# Substitutions in a nanobody designed against a HicA family toxin

The target, a type II toxin-antitoxin system HicA family toxin from Calditrichota: MPESAVTRIPRIEHRKVLKAFRALGYSEDLNTPDITVLRQNAFPFRRITIPNNPAISTELIRLYLLDLKIDFEVFYNFLEAEKP

The starting nanobody: DVQLVESGGGVVQPGGSLRLSCVASGYTSSRLYSGWYRQAPGKEREKVAHIFPVGYADYADSAKGRFTISRDESKNTVYLQMNSLRPEDTAAYYCRALFYRSGSDYWGQGTLVTVSS

Here is the predicted structure of the unmutated complex.
């Protein structure tokens, strides 16, 4: 399920990842040349750290989604809703 | 205040191993985005390895298969295990961490690794 999705989509475009998390209620908290930190807008104000690579490892994203208890299918629907 | 202190550097023969440690003090969170960087004389500082709060680790091509980054949350410590060392690994090694409360990147003072005959 989550691992099978990682197999089919090994990397996700950086822009799409940020937009999906923004739709899930996250905002940019800190930006460095190689790292962007997003923070939940509401309690418990969890943070995630995203590398500024053009394509982000889906395994990294999967681990964050597991930690945040967000269903990968929910996240994936936000990815498909985001247009270039 | 927040400090990162590296240790474990030294002189080693090619093929040898070293384990670097980076202890964070002045901050209680143990799941920081952290990394190891190195800088040889006359060169730009380069990323060697980094580890994300959720435990995902990634490496520069030059380090893959030889170096392992890990974290001991109970000790606020990040490690770099360096195996099969080569002369080109000679550099000052720096620990980096993001401290979200202060909104800042922090760097240690460095520990010297010399790989030579």
């Amino acid at each position: 399920m989550p691992e099978s999705a990682v197999t089919r989509i090994p990397r996700i475009e950086h822009r799409k990842v940020l937009k999906a998390f923004r739709a899930l209620g996250y905002s940019e908290d800190l930006n460095t040349p190689d790292i962007t930190v997003l923070r939940q807008n509401a309690f418990p104000f969890r943070r995630i750290t995203i590398p500024n690579n053009p394509a982000i490892s889906t395994e990294l994203i999967r681990l964050y989604l597991l930690d945040l208890k967000i269903d990968f299918e929910v996240f994936y629907n936000f990815l498909e809703a985001e247009k270039p | 205040d927040v400090q990162l202190v590296e240790s474990g550097g030294g002189v080693v023969q090619p093929g040898g191993s070293l384990r670097l440690s980076c202890v964070a003090s002045g901050y209680t969170s143990s799941r920081l985005y952290s990394g190891w960087y190195r800088q040889a004389p006359g060169k730009e500082r380069e990323k060697v390895a980094h580890i994300f709060p959720v435990g995902y680790a990634d490496y520069a091509d030059s380090a893959k298969g030889r170096f392992t980054i890990s974290r001991d949350e109970s000790k606020n410590t990040v490690y770099l295990q360096m195996n099969s060392l080569r002369p080109e690994d000679t550099a000052a090694y720096y620990c980096r961490a993001l401290f979200y409360r202060s909104g800042s990147d922090y760097w240690g003072q460095g520990t010297l690794v010399t790989v030579s005959s």

All structures here were computed, and every change in binding was a prediction that no measurement confirmed. Residues are numbered sequentially along each chain, not by an antibody scheme.

## The site

The site on the toxin had a strand region, including Leu30, Thr32, Ile35, Val37, Arg47, Thr49, Pro51 and Ser57, and a helical region made of Glu59, Leu60, Leu63, Tyr64 and Asp67. A loop supplied Asp34.

The nanobody met the strands with Tyr33 of CDR1 and with Leu98 and Tyr100 of CDR3. In CDR2, Phe52 and Tyr56 spanned both regions, while Val54 lay against the helical one. Nanobody Arg31 formed a salt bridge with toxin Asp67. Toxin Asp34 had a salt bridge with nanobody Arg96 and a hydrogen bond with framework Tyr37.

Each variant carried one nanobody substitution and was compared with the reference, the best design up to that point.

## Leu98 to Phe

Changing Leu98 to Phe in CDR3 was predicted to strengthen binding. The leucine had rested against toxin Leu30 and Ile35, and the phenylalanine kept both while also reaching Thr32. The broader ring probably covered this largely nonpolar patch more fully. The nanobody's Tyr37 lost its hydrogen bond to toxin Asp34, but the variant came out ahead and became the reference.

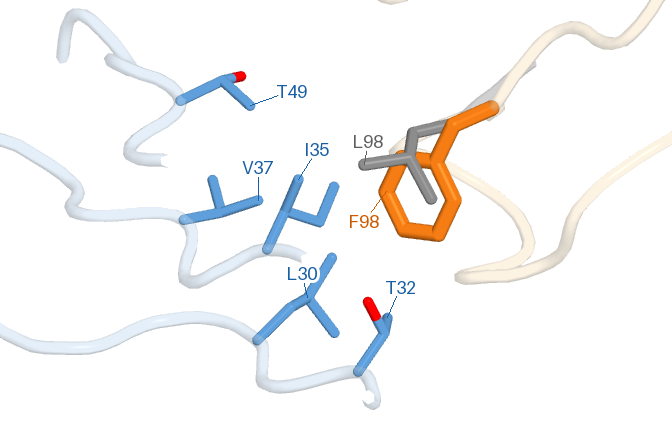
Leu98 to Phe near toxin Leu30, Thr32 and Ile35, with the old side chain in gray, the new one in orange and toxin residues in blue. Throughout, dashed lines are the polar contacts of just the one model drawn; the discussion ignores those that don't recur across predictions.

## Tyr33 to Phe

Tyr33 to Phe, in CDR1, was expected to help. Both rings lay against toxin Ile35 and Thr49, so the contacts alone did not explain the gain. One possibility is that the tyrosine hydroxyl, which made no steady hydrogen bond to the toxin, paid a cost for leaving water. Phe33 joined Phe98 in the reference.

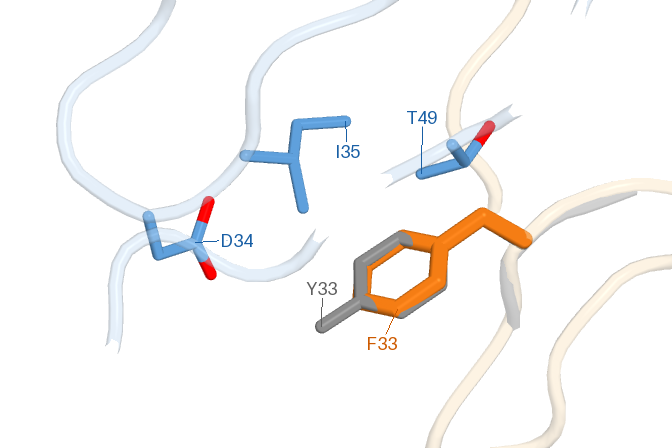
Tyr33 to Phe beside toxin Asp34, Ile35 and Thr49.

## Arg96 to Ile

Replacing Arg96 with Ile in CDR3 was predicted to weaken binding greatly. The arginine had formed a salt bridge with toxin Asp34, whereas the short, uncharged isoleucine made no lasting contact with the toxin. With the Tyr37 hydrogen bond already gone, this probably left the aspartate without a partner on the nanobody. Arg96 stayed.

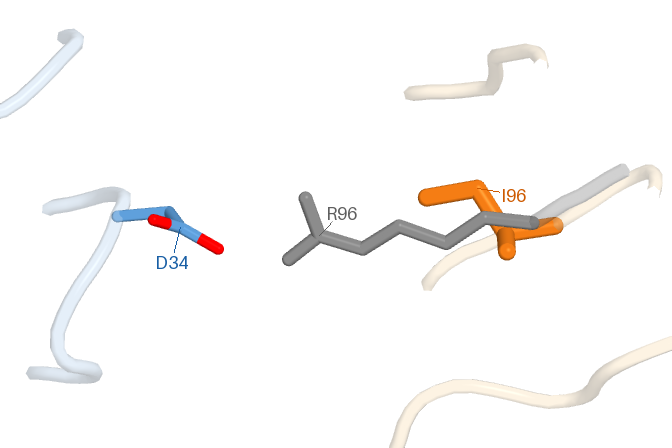
Arg96 to Ile, shown with toxin Asp34.

## Phe52 to Tyr

In CDR2, Phe52 to Tyr was predicted to improve binding. Like the phenylalanine, the tyrosine sat against toxin Thr49, Pro51 and Leu60, between the strands and the helical region. No new hydrogen bond appeared, so the reason for the gain remained unclear. The reference now carried Phe33, Tyr52 and Phe98.

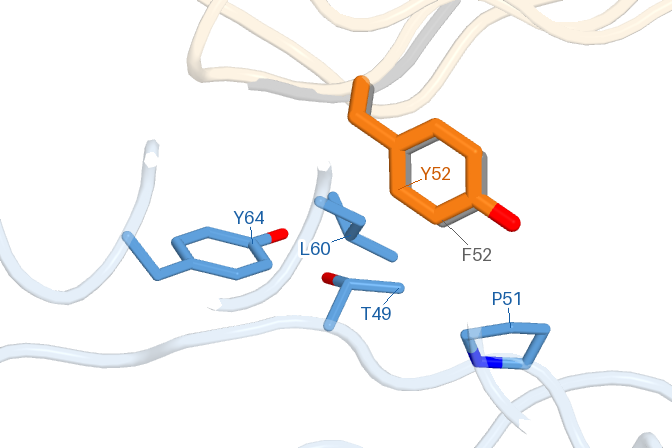
Phe52 to Tyr among toxin Thr49, Pro51, Leu60 and Tyr64.

## Val54 to Ile

Val54 to Ile, also in CDR2, was expected to hurt. Either side chain touched Leu63, Tyr64 and Asp67 on the toxin's helical surface. The extra carbon found no new partner and may have crowded a space that valine already filled, although the unchanged contacts could not establish this. Valine was retained.

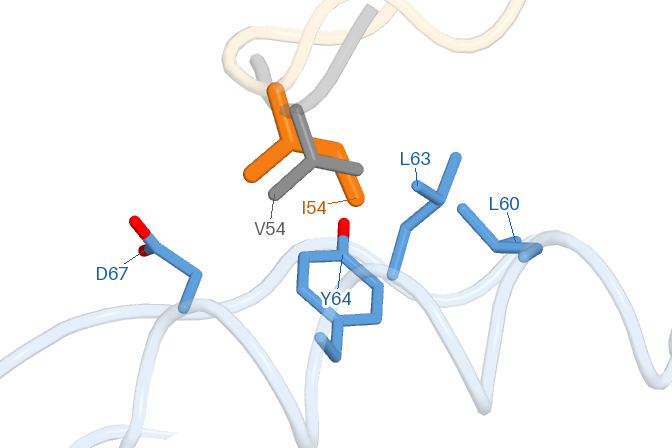
Val54 to Ile against toxin Leu60, Leu63, Tyr64 and Asp67.

## Tyr52 to Asp

Putting Asp in place of Tyr52 was predicted to impair binding severely. The variant could not be placed on the toxin with confidence, so its contacts were unknown. Aspartate is short and charged, and it was probably a poor replacement for a ring that had covered toxin Thr49, Pro51 and Leu60. The reference kept Tyr52.

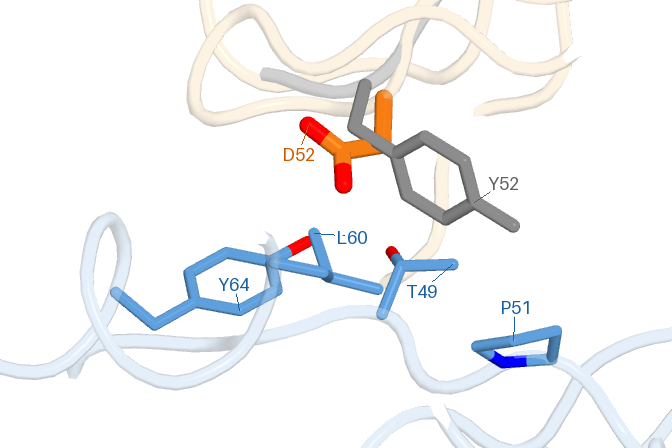
Tyr52 to Asp, overlaid on the reference pose, near toxin Thr49, Pro51, Leu60 and Tyr64.

## Ser30 to Gly

Ser30 to Gly, in CDR1, left predicted binding about the same. Neither residue was in steady contact with the toxin. Glycine allows a loop more freedom, but any such effect made little difference here, and the serine stayed.

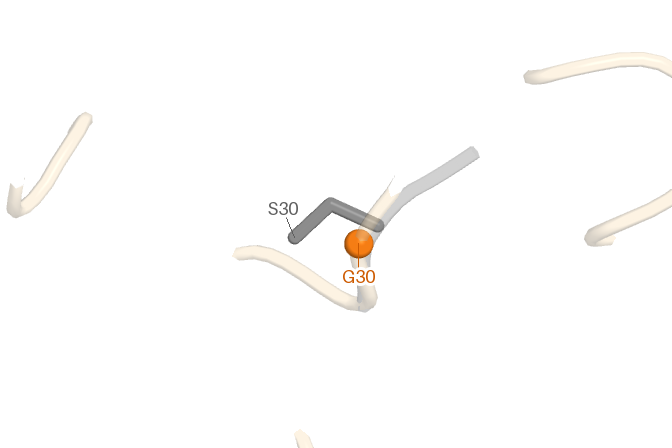
Ser30 to Gly, with no toxin residue close enough to draw.

## Tyr100 to Arg

Exchanging Tyr100 for Arg in CDR3 was expected to hurt badly. The tyrosine had lain against toxin Val37 and Arg47 and formed a hydrogen bond with Thr49. With arginine, no reliable binding arrangement emerged. Losing the ring and its hydroxyl was a likely cause, and a positive charge near toxin Arg47 may have added to the problem. The substitution was discarded.

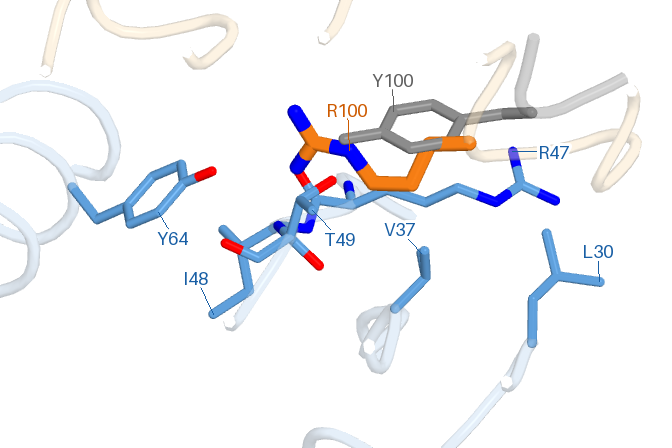
Tyr100 to Arg, overlaid on the reference pose, near toxin Val37, Arg47 and Thr49.

## Tyr100 to Gly

With Tyr100 changed to Gly, binding was predicted to weaken sharply. The glycine only grazed toxin Leu30, Val37 and Arg47, and the hydrogen bond to Thr49 disappeared. Nanobody Phe98 gained a contact with toxin Val37, but this did not make up the loss. Because glycine adds no charge, the result suggested that the tyrosine itself was valuable. Tyr100 remained.

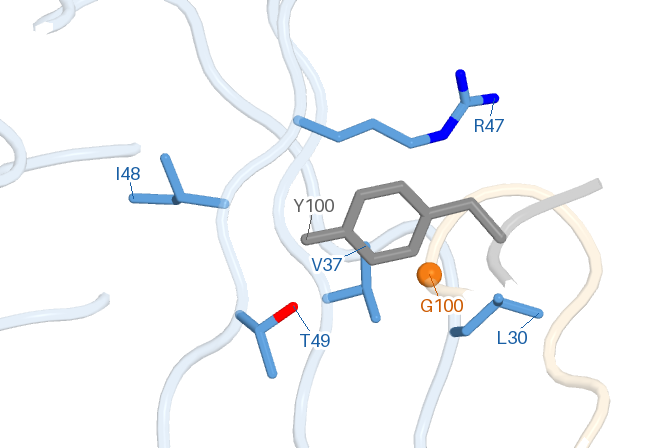
Tyr100 to Gly, shown with toxin Leu30, Val37, Arg47 and Thr49.

## Phe99 to Tyr

Phe99 to Tyr, in CDR3, was expected to make little difference. Although both of its neighbors in the chain touched the toxin, position 99 had no persistent contact with either ring in place. The added hydroxyl apparently had nothing on the toxin to engage, and the reference was unchanged.

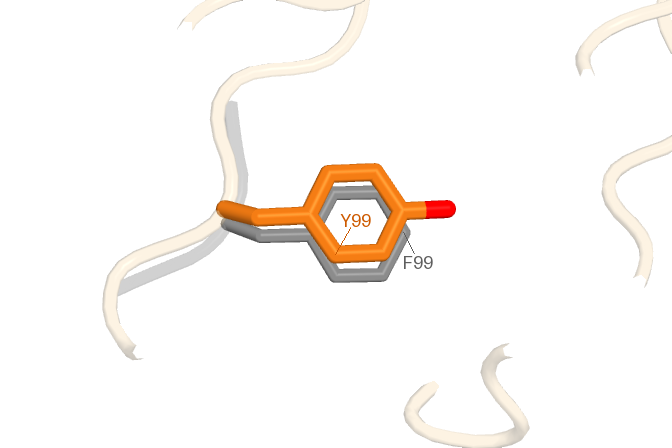
Phe99 to Tyr, with no toxin residue near enough to be shown.

## Tyr52 to Val

Tyr52 to Val was predicted to impair binding greatly. The tyrosine's contacts with toxin Thr49, Pro51 and Leu60 gave way to an uncertain model of the complex. Valine is nonpolar, so the charge of aspartate could not be the whole explanation at this position. A small branched side chain probably could not span the surface that a ring had covered. Tyr52 was kept.

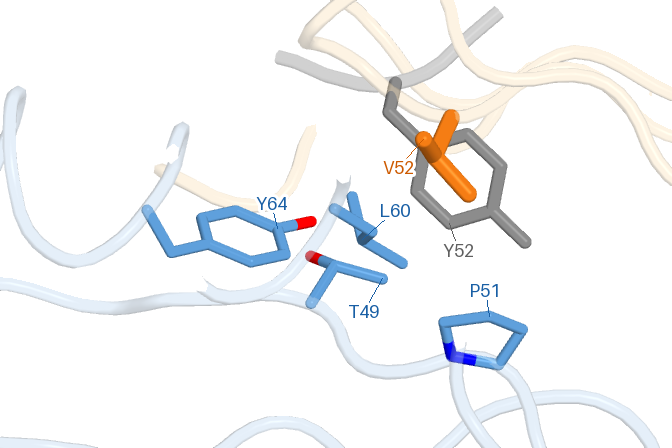
Tyr52 to Val beside toxin Thr49, Pro51, Leu60 and Tyr64.

## Arg31 to Glu

Reversing a charge in CDR1, Arg31 to Glu, was expected to hurt a great deal. The arginine had paired with toxin Asp67, and the variant had no trustworthy placement on the toxin. Glutamate would both remove the salt bridge and bring like charges together, and this variant could not separate the two effects. Arg31 stayed in the reference.

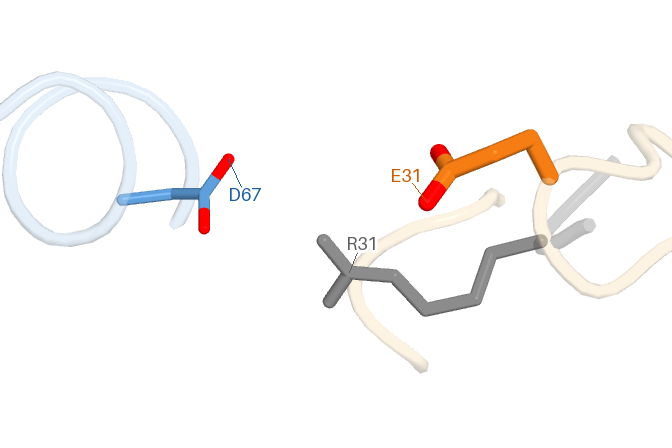
Arg31 to Glu, shown with toxin Asp67.

## Tyr52 to Arg

Binding was predicted to weaken drastically when Tyr52 became Arg. The computation did not settle on a dependable complex. Arginine has ample length, but it is flexible and charged, and it probably could not reproduce the fit of an aromatic ring against toxin Thr49, Pro51 and Leu60. It was not carried forward.

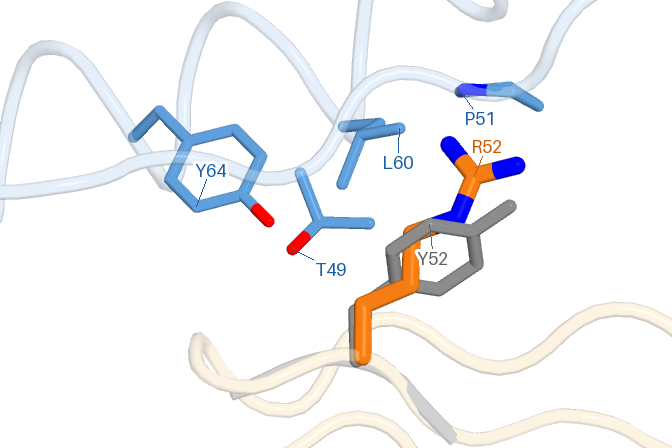
Tyr52 to Arg, overlaid on the reference pose, among toxin Thr49, Pro51, Leu60 and Tyr64.

## Arg96 to Asn

Arg96 to Asn was predicted to impair binding heavily. The salt bridge to toxin Asp34 was no longer possible, and the nanobody's position became uncertain. Asparagine can donate hydrogen bonds, but like isoleucine it is short and neutral. Together, the two variants suggested that this position needed arginine's charge, its reach or both. The arginine was retained.

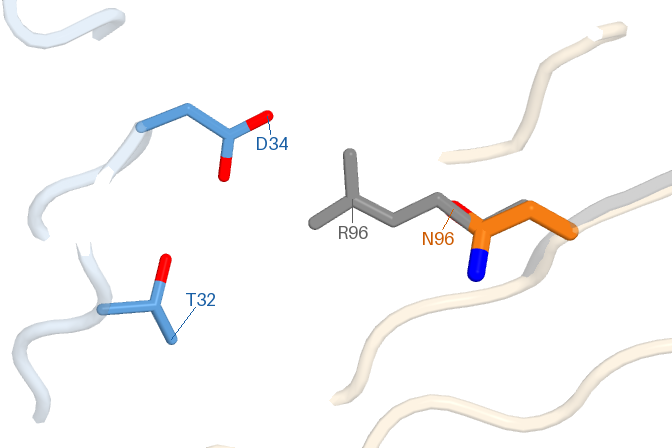
Arg96 to Asn, overlaid on the reference pose, near toxin Thr32 and Asp34.

## Tyr52 to Pro

Tyr52 to Pro was expected to hurt severely, and it yielded no convincing model of the bound nanobody. Proline restricts the backbone and may have distorted CDR2. The simpler inference, which also covered Asp, Val and Arg, was that toxin Thr49, Pro51 and Leu60 favored an aromatic partner. The reference stood.

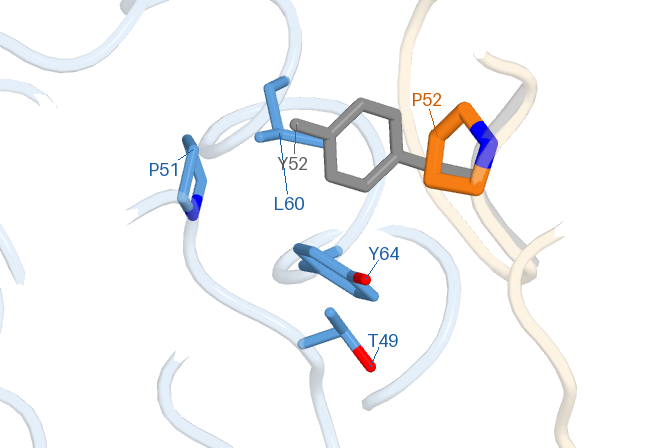
Tyr52 to Pro, overlaid on the reference pose, beside toxin Thr49, Pro51, Leu60 and Tyr64.

## Tyr100 to Leu

Substituting Leu for Tyr100 was predicted to weaken binding greatly. How this variant would sit on the toxin was unresolved. Leucine offers nonpolar bulk, but it has neither a flat ring to lay against toxin Val37 and Arg47 nor a hydroxyl for Thr49. Since Arg and Gly lacked both features too, their separate contributions remained unknown. Tyrosine stayed.

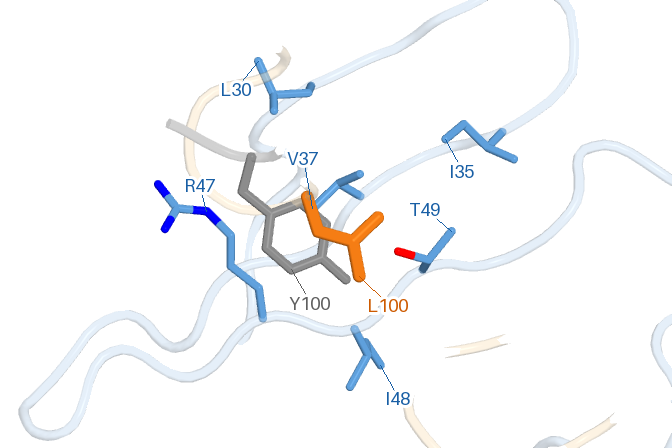
Tyr100 to Leu, overlaid on the reference pose, near toxin Val37, Arg47 and Thr49.

## The resulting design

The best design overall combined Leu98 to Phe, Tyr33 to Phe and Phe52 to Tyr. It was predicted to bind far more strongly than the starting nanobody, and its interface was modelled with confidence.

Its sequence: DVQLVESGGGVVQPGGSLRLSCVASGYTSSRLFSGWYRQAPGKEREKVAHIYPVGYADYADSAKGRFTISRDESKNTVYLQMNSLRPEDTAAYYCRAFFYRSGSDYWGQGTLVTVSS

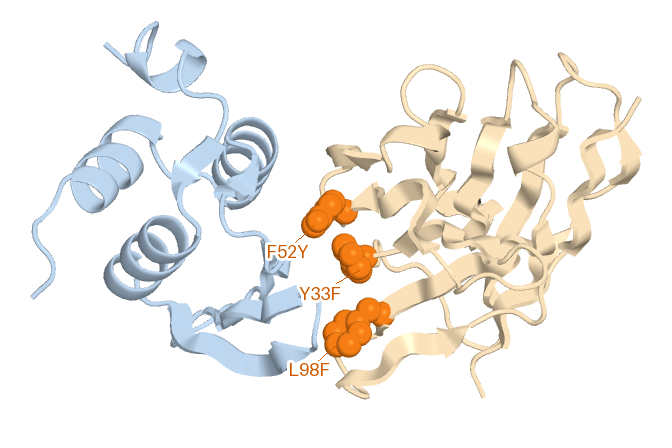
The whole final complex, with the toxin in pale blue, the nanobody in pale orange and the side chains that differ from the start as orange spheres.

## What this target wants from a binder

The predictions favored aromatic rings across the toxin's strands. At nanobody position 98 they preferred Phe to Leu over toxin Leu30, Thr32 and Ile35, and at position 33 they preferred Phe to Tyr against Ile35 and Thr49. Tyr was favored at position 52, against toxin Thr49, Pro51 and Leu60, and at position 100, where it met Val37 and Arg47 and hydrogen-bonded to Thr49. A ring hydroxyl therefore had to be judged position by position.

They also favored arginines at nanobody positions 31 and 96, paired with toxin Asp67 and Asp34 respectively, and a compact Val at position 54 against the helical surface. Nanobody Tyr56 touched toxin Ser57, Glu59, Leu60 and Leu63 and hydrogen-bonded to Ser57, but it was never varied, so its importance was untested.

The predictions argued against nonaromatic residues at positions 52 and 100, a negative charge at 31, short neutral residues at 96 and the larger Ile at 54. The substitutions at positions 30 and 99, which made no steady contact with the toxin, offered no clear predicted gain.